The target was a DUF4468 domain-containing protein from Dysgonomonas, and the sequence used may represent a single domain of it. The site spanned a short strand, the neighbouring loops and two helical segments, and the binder was a nanobody. No design was made or assayed, so all structures and binding effects are computed.

Target sequence: MKKLTILILLVTASIASKSQSDLPYKALSAFSNDTTAFLRYNFKTRADCYKGKKVADVLKDLQLTPKMFISEPSTRVNKYAGICIYVSNTTMLDILQYPGRKTQSIYIYWPDLMDDTEKTKLRRTYDNGGAWIQQYYDFFKNMIVGEVKY

Starting nanobody: QVQLVESGGGLVQAGGSLRLSCAASRRTFNALIMAWFRQAPGKEREFVAKIMLLSGSTTYGDSVKGRFTISRDKGKNTVYLQMDSLKPEDTAVYYCAAALDRTLSTSEDYFTYWGQGTQVTVSS

Modelled complex:
């Protein structure tokens, strides 16, 4: 009985540790258009599939329209940890009006803190509050993903 | 074009109080941080206070900590600076500024929009 229990636990642990990196993408329709379930499965449960990938690989799977991004800051001066991307049906007015409200967003964190100089210059150049545009996609698309969170 | 408009400046005796207001010209203006800076005659512009609009988190310059309070109207691009226990050294033009992304920096380089300033004069 103890030997079988140990074997079951070891097999279960091995399966659990491997399954996250191999989990298949599921479209929004597989969740009956439940955006919370879609985001939770693909960008929380399945998040390890994106480690070491490009930002473009994450956004290819998002299926929801990006509205804007904001930086994830760090305690280091002139460094930032990543970006938060807000998806459709969320506006800055909604966020500011209801600051405690959970919003539909995903977090993309870099493997290491990145210098924020060029990102800051980019936001100043387009001056649109982080509203998602092709130029922001082009800036981020090839950056390496350390971690995705929902 | 977005403009920040300050109000509430004026002349006050030492020990008195003033409340500054700053509003954006457009409702769709998407600032993430609003701040106050000031510039006294013959001095460089200095950071006074900032508020992170999403969290409400505040940061103060050392010379005003405990005397000044920054606050906001929720759901609006409007901020206030309550200035108490005013000193002659607080005499300056006070500028409202806005940043379009989150930063922990207090450097003016992170702030994209600026008001024209409002004069605060504290007499002894």
């Amino acid at each position: 009985m103890k030997k079988l229990t140990i074997l079951i636990l070891l097999v279960t642990a091995s399966i659990a540790s491997k399954s996250q990196s191999d989990l298949p993408y599921k479209a929004l329709s597989a969740f009956s258009n439940d955006t919370t379930a879609f985001l939770r499965y693909n960008f929380k449960t399945r998040a390890d599939c994106y480690k070491g990938k490009k930002v473009a690989d994450v956004l290819k799977d998002l299926q929801l329209t990006p509205k804007m991004f904001i930086s994830e800051p760090s305690t280091r001066v002139n460094k930032y940890a990543g970006i938060c991307i807000y998806v459709s049906n969320t506006t800055m007015l909604d966020i500011l009006q209801y600051p405690g409200r959970k919003t539909q967003s995903i977090y993309i964190y870099w493997p290491d803190l990145m210098d924020d100089t060029e990102k800051t210059k980019l936001r100043r150049t387009y001056d649109n509050g982080g509203a998602w545009i092709q130029q922001y996609y082009d800036f981020f698309k090839n950056m390496i993903v350390g971690e995705v969170k929902y | 074009q977005v403009q920040l408009v300050e109000s509430g400046g004026g002349l006050v005796q030492a020990g008195g109080s003033l409340r500054l207001s700053c509003a954006a010209s457009r409702r769709t203006f998407n600032a993430l941080i609003m701040a106050w800076f000031r510039q006294a005659p013959g001095k460089e512009r200095e950071f006074v206070a900032k508020i992170m609009l999403l969290s409400g988190s505040t940061t103060y310059g050392d010379s005003v900590k405990g005397r000044f309070t920054i606050s906001r109207d929720k759901g609006k691009n409007t901020v206030y600076l309550q200035m108490d226990s005013l000193k002659p050294e607080d005499t300056a033009v006070y500028y409202c500024a806005a940043a379009l992304d989150r930063t922990l920096s207090t450097s003016e380089d992170y702030f994209t929009y600026w008001g024209q300033g409002t004069q605060v004069t504290v007499s002894s």

Residues are numbered sequentially along each chain, not by an antibody scheme. All swaps were in the nanobody, and each mutant was compared with the parent, the best design up to that point.

Changing aspartate 109 to glutamate, in CDR3, left predicted affinity essentially unchanged. The aspartate had hydrogen-bonded through its backbone to target Arg124, which the longer glutamate only grazed, while binder Tyr110 gained packing against target Asn78. Keeping the charge appeared tolerable, but the parent was retained.

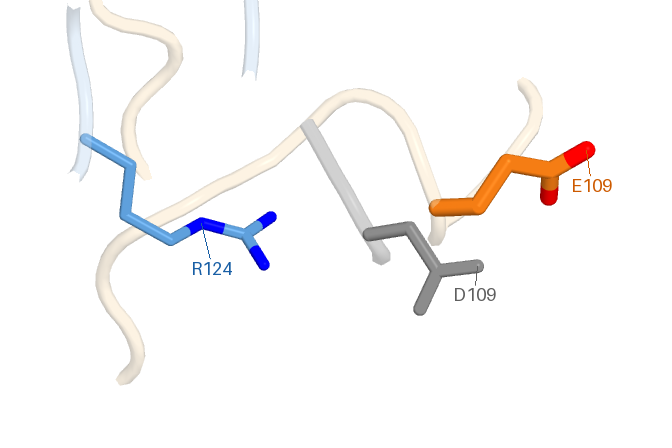
Aspartate 109 to glutamate near target Arg124, with the old side chain gray, the new one orange and target residues blue. In every panel, a dashed line is a polar contact in that particular model; the discussion ignores those that don't recur across predictions.

A mutant combining asparagine 30 to phenylalanine (CDR1), methionine 52 to asparagine (CDR2) and leucine 104 to methionine (CDR3) was less likely to bind, by the model. Asn30 had rested on target Met92 and Leu104 on target Ser74 and Thr75, whereas Met52 had no consistent partner. The mutant could not be placed reliably, and no single swap could be blamed.

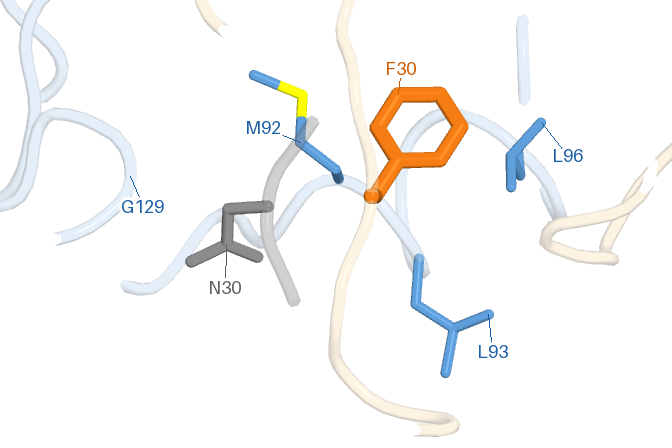
Asparagine 30 to phenylalanine near target Met92, Leu93, Leu96 and Gly129.

Swapping aspartate 101 to glutamine, in CDR3, was predicted to impair binding severely. The aspartate had formed salt bridges with target Lys119 and Arg123 and hydrogen bonds with both the side chain and backbone of target Ser71. Glutamine is longer and neutral, so it cannot form those salt bridges, which probably explains why no dependable complex emerged.

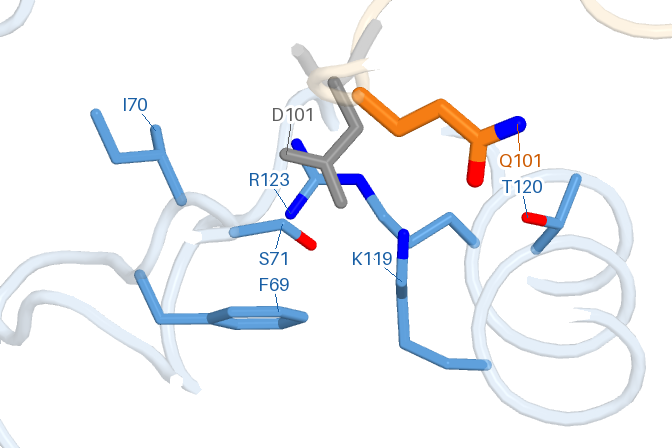
Aspartate 101 to glutamine, laid onto the parent's pose, near target Ser71, Lys119 and Arg123.

Together, leucine 54 to isoleucine (CDR2), leucine 100 to phenylalanine and leucine 104 to glycine (both CDR3) gave lower predicted affinity. The three leucines had met different parts of the target: Leu54 lay on Ile95 and Leu96, Leu100 on Asp127 and Gly129, and Leu104 on Ser74 and Thr75. With two side chains reshaped and one removed, the binding mode became uncertain, and their effects could not be separated.

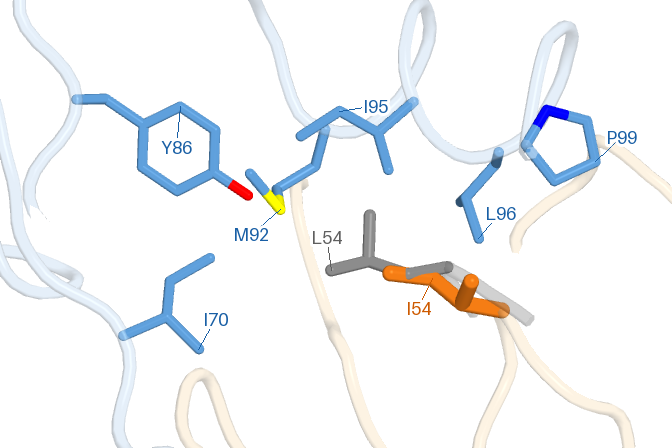
Leucine 54 to isoleucine near target Met92, Ile95 and Leu96.

The single swap of leucine 100 to arginine was expected to hurt. Besides its packing, the leucine had made a backbone hydrogen bond to target Arg123. Arginine might in principle pair with target Asp127, but it would also bring a long, positive side chain close to Arg123. The model found no convincing arrangement for it.

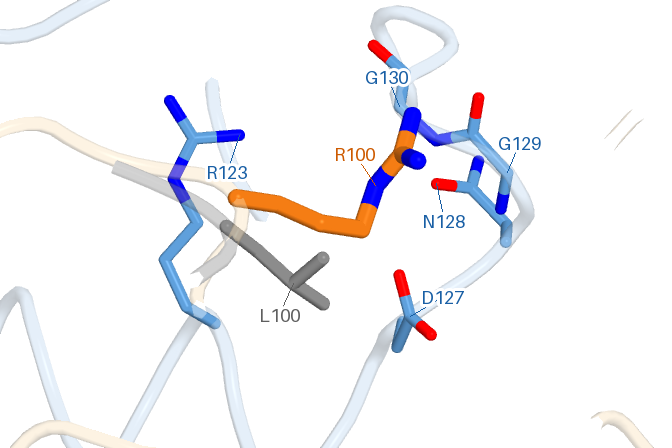
Leucine 100 to arginine near target Arg123, Asp127 and Gly129.

Taken alone, leucine 100 to phenylalanine was predicted to diminish binding. The ring preserved hydrophobicity, yet no reliable pose replaced the leucine's fit against target Asp127 and Gly129. With the arginine result, this suggested limited room for larger side chains. It also showed that this swap could have sufficed to weaken the preceding triple mutant.

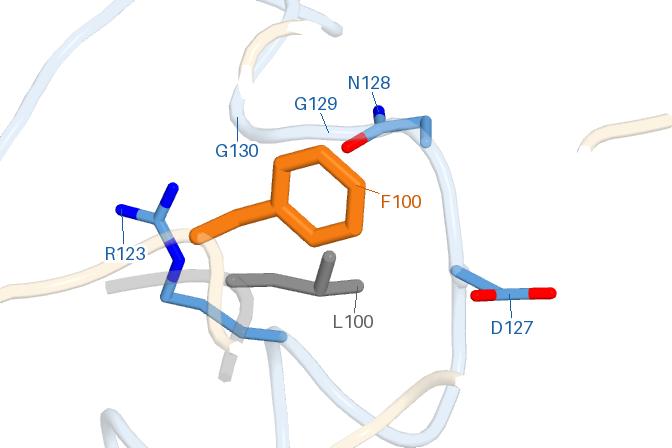
Leucine 100 to phenylalanine near target Arg123, Asp127 and Gly129.

With aspartate 101 changed to threonine, predicted affinity was far lower. Threonine is compact and can hydrogen-bond, but it offers no charge to target Lys119 and Arg123, and the complex was no longer well defined. As with glutamine, polarity alone seemed a poor substitute for the carboxylate.

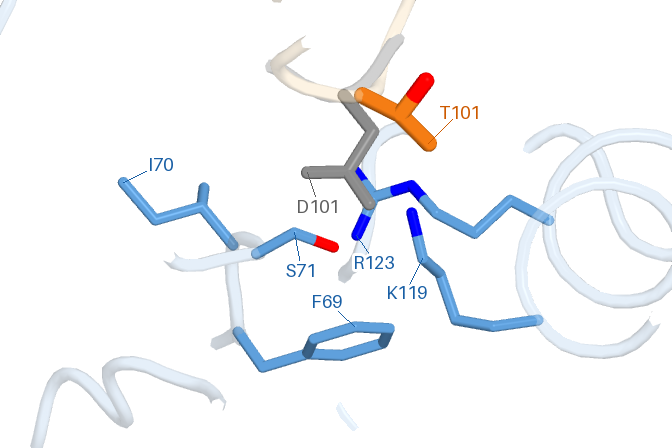
Aspartate 101 to threonine, laid onto the parent's pose, near target Ser71, Lys119 and Arg123.

Converting leucine 32 to threonine, in CDR1, was predicted to improve binding. The smaller residue kept both of the leucine's target partners, Ile70 and Met92, while contacts shifted around it. Binder Tyr113 gained a hydrogen bond to the backbone of target Gly129, and binder Leu100 traded its backbone hydrogen bond to target Arg123 for packing there. Binder Asn30 and Asp101 lost packing on target Met92 and Arg123, respectively. Reduced bulk may have let the loops settle better, and this mutant became the parent.

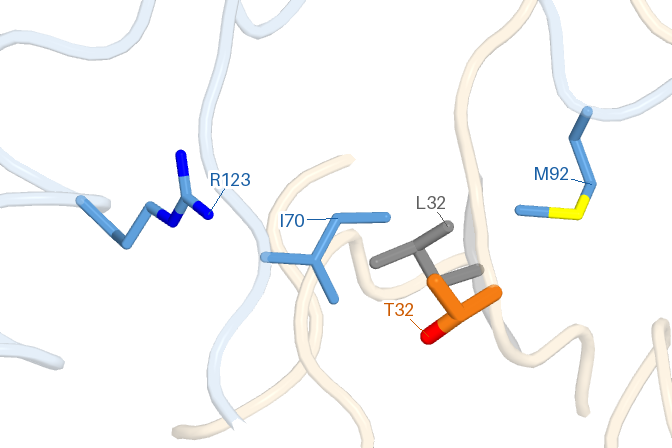
Leucine 32 to threonine near target Ile70, Met92 and Arg123.

Changing leucine 100 to glycine made the nanobody much less likely to bind, by the model. Glycine removed the side chain that now lay against target Arg123 and probably loosened CDR3 next to Asp101. No trustworthy pose remained. Since both larger and smaller residues had fared worse, the position appeared to need about the bulk of leucine.

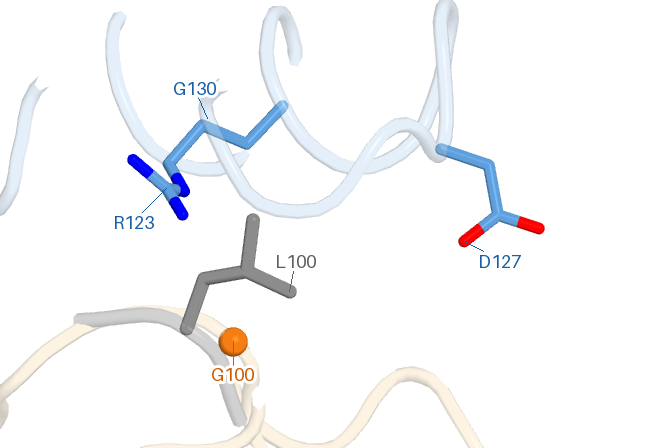
Leucine 100 to glycine near target Arg123, Asp127 and Gly130.

On its own, asparagine 30 to phenylalanine made no appreciable difference to predicted binding. In this parent the asparagine touched target Met68, whereas the ring spread across Met68, Ile70, Thr91, Met92 and Ile95. Binder Gln1 also reached target Asp127. The contacts did not explain why covering more of this hydrophobic patch brought no gain, and the swap was not kept.

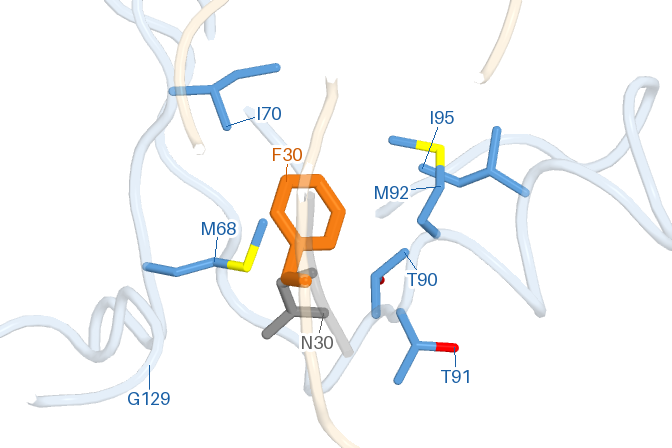
Asparagine 30 to phenylalanine near target Met68, Ile70, Thr91, Met92 and Ile95.

Combining asparagine 30 to phenylalanine, threonine 32 to phenylalanine and threonine 112 to alanine (CDR3) was expected to hurt badly. Thr32 had sat against target Ile70 and Met92, Thr112 had only brushed target Asp127, and the mutant could not be positioned with confidence. Because Phe30 alone had been tolerated, crowding by a second ring at position 32 was a plausible cause, though the alanine could not be excluded.

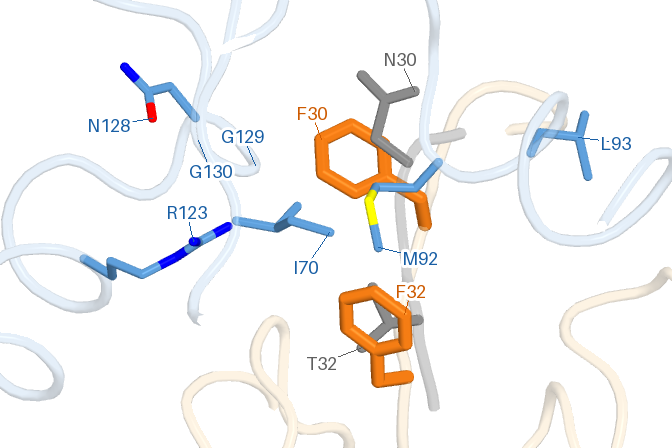
Asparagine 30 and threonine 32 to phenylalanine near target Ile70, Met92 and Arg123.

Swapping leucine 104 to isoleucine was predicted to boost binding. The leucine had by now contacted only target Thr75, while isoleucine lay along Thr75, Arg76 and Val77. The two are alike in size and hydrophobicity, so branching nearer the backbone probably matched this target loop better. The mutant became the parent.

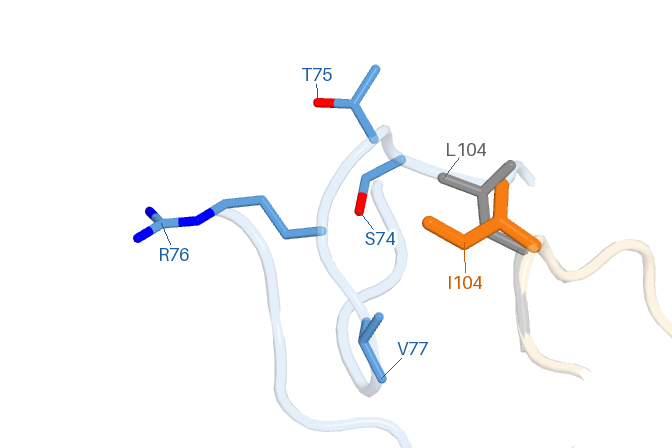
Leucine 104 to isoleucine near target Thr75, Arg76 and Val77.

Predicted affinity was lower after the swap of asparagine 30 to arginine. In the new parent, the asparagine had hydrogen-bonded to the backbone of target Met92 and touched target Met68 and Thr91. Arginine kept Met68 but bonded to the backbone of target Thr90 instead, and binder Leu54 lost contact with target Leu96. A long, charged residue seemed less suited to this largely nonpolar patch than either asparagine or phenylalanine.

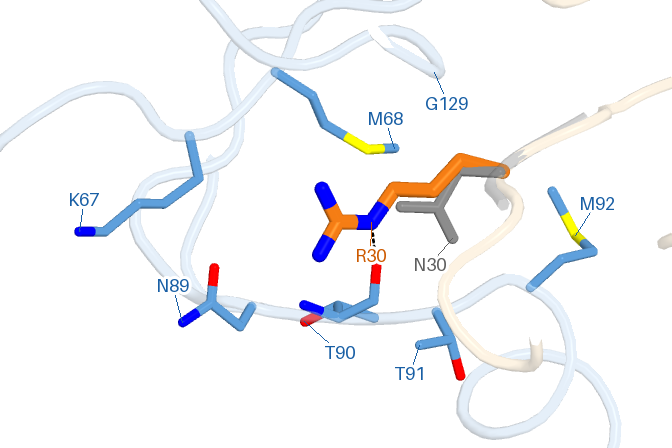
Asparagine 30 to arginine near target Met68, Thr90, Thr91 and Met92.

A mutant carrying threonine 32 to asparagine, phenylalanine 111 to valine and tyrosine 113 to lysine, the latter two in CDR3, had higher predicted affinity. Lysine replaced the tyrosine's hydrogen bonds to target Asp127 and Gly129 with a salt bridge to Asp127. Asn32 only skimmed target Ile70, where threonine had packed, and Met92, and position 111 remained marginal to target Arg124. Elsewhere, binder Leu100 reached target Ile70, the backbone of binder framework residue Gly75 bonded to target Gln97, and binder Asn30 left target Met68. The charge pair may have contributed, but no swap was isolated. All three passed into the new parent.

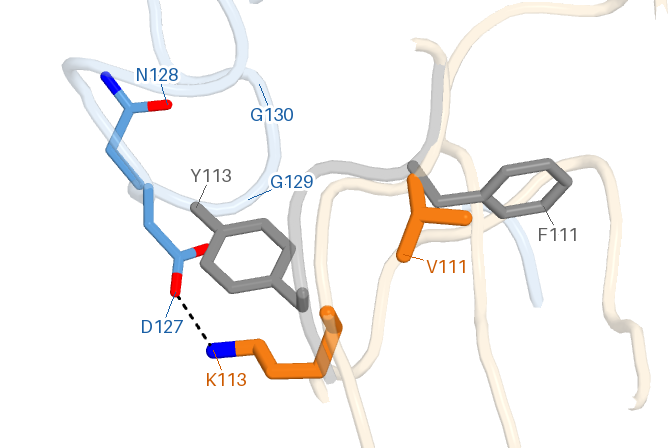
Tyrosine 113 to lysine and phenylalanine 111 to valine, with target Asp127, Asn128, Gly129 and Gly130.

Introducing alanine 31 to glycine (CDR1), leucine 100 to isoleucine and lysine 113 to tyrosine together was predicted to impair binding. Position 31 stayed peripheral to target Met92. Ile100 kept target Arg123 but lost Ile70, and Tyr113 exchanged the Asp127 salt bridge for a hydrogen bond to the backbone of target Gly129. Binder Asn30 regained target Met68 but lost its hydrogen bond to Met92, and binder Leu54 came off target Ile95 and Leu96. Any of these losses could have mattered.

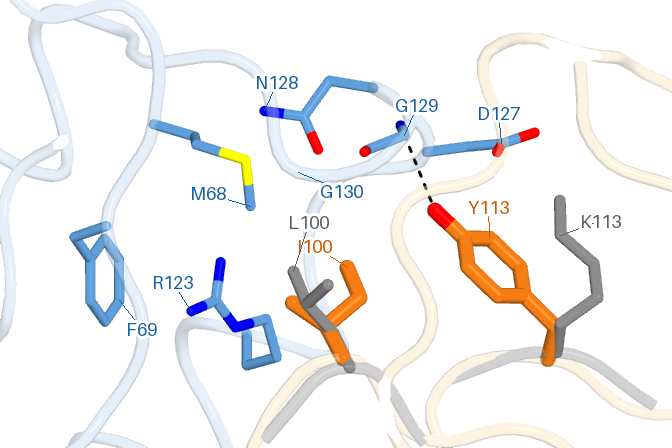
Leucine 100 to isoleucine and lysine 113 to tyrosine, with target Arg123, Asp127 and Gly129.

Changing leucine 54 to serine was predicted to diminish binding sharply. The leucine had covered target Ile95 and Leu96, whereas the small, polar serine made no lasting contact. The nanobody shifted, and binder Gly75 lost its hydrogen bond to target Gln97. This hydrophobic contact therefore seemed to hold CDR2 against the target helix.

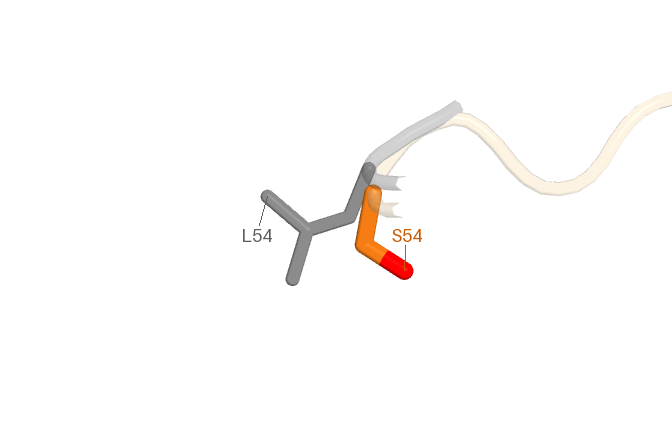
Leucine 54 to serine, with the parent laid onto the new pose and no target residue close enough to be drawn.

The swap of aspartate 101 to alanine left the nanobody far less likely to bind, by the model. A methyl group can supply neither the salt bridges to target Lys119 and Arg123 nor the side-chain hydrogen bonding to target Ser71, and no credible complex was obtained. Three neutral residues of different sizes had thus given the same outcome, pointing to a need for the charge.

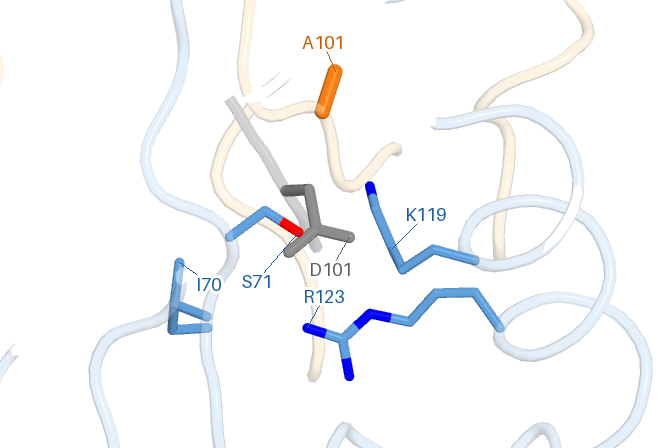
Aspartate 101 to alanine, laid onto the parent's pose, near target Ser71, Lys119 and Arg123.

The best design overall carried Asn32, Ile104, Val111 and Lys113. Its interface was modelled with confidence, and its predicted affinity was far higher than that of the starting nanobody.

Final nanobody: QVQLVESGGGLVQAGGSLRLSCAASRRTFNANIMAWFRQAPGKEREFVAKIMLLSGSTTYGDSVKGRFTISRDKGKNTVYLQMDSLKPEDTAVYYCAAALDRTISTSEDYVTKWGQGTQVTVSS

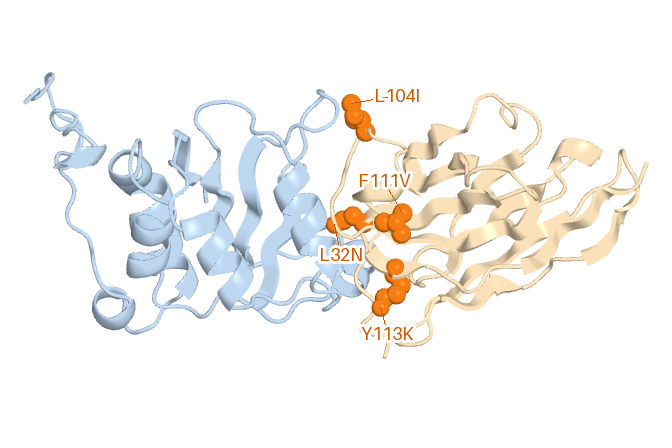
The final complex, with the target pale blue, the binder pale orange and side chains that differ from the start as orange spheres.

The predictions favored a binder anchored by aspartate at position 101, facing target Ser71, Lys119 and Arg123, with leucine at 100 against target Ile70 and Arg123 and leucine at 54 on target Ile95 and Leu96. They preferred isoleucine at 104 along the target's Thr75 to Val77 loop and a small polar residue at 32. Lysine at 113 paired with target Asp127, although it was favored only alongside other swaps. Binder Arg102, salt-bridged to target Glu72, and Tyr110, hydrogen-bonded to target Asn78 and Asp116, also carried the interface but were never varied. The predictions argued against a neutral residue at 101, glycine or a larger side chain at 100, serine at 54, arginine at 30 and, less certainly, an aromatic ring at 32.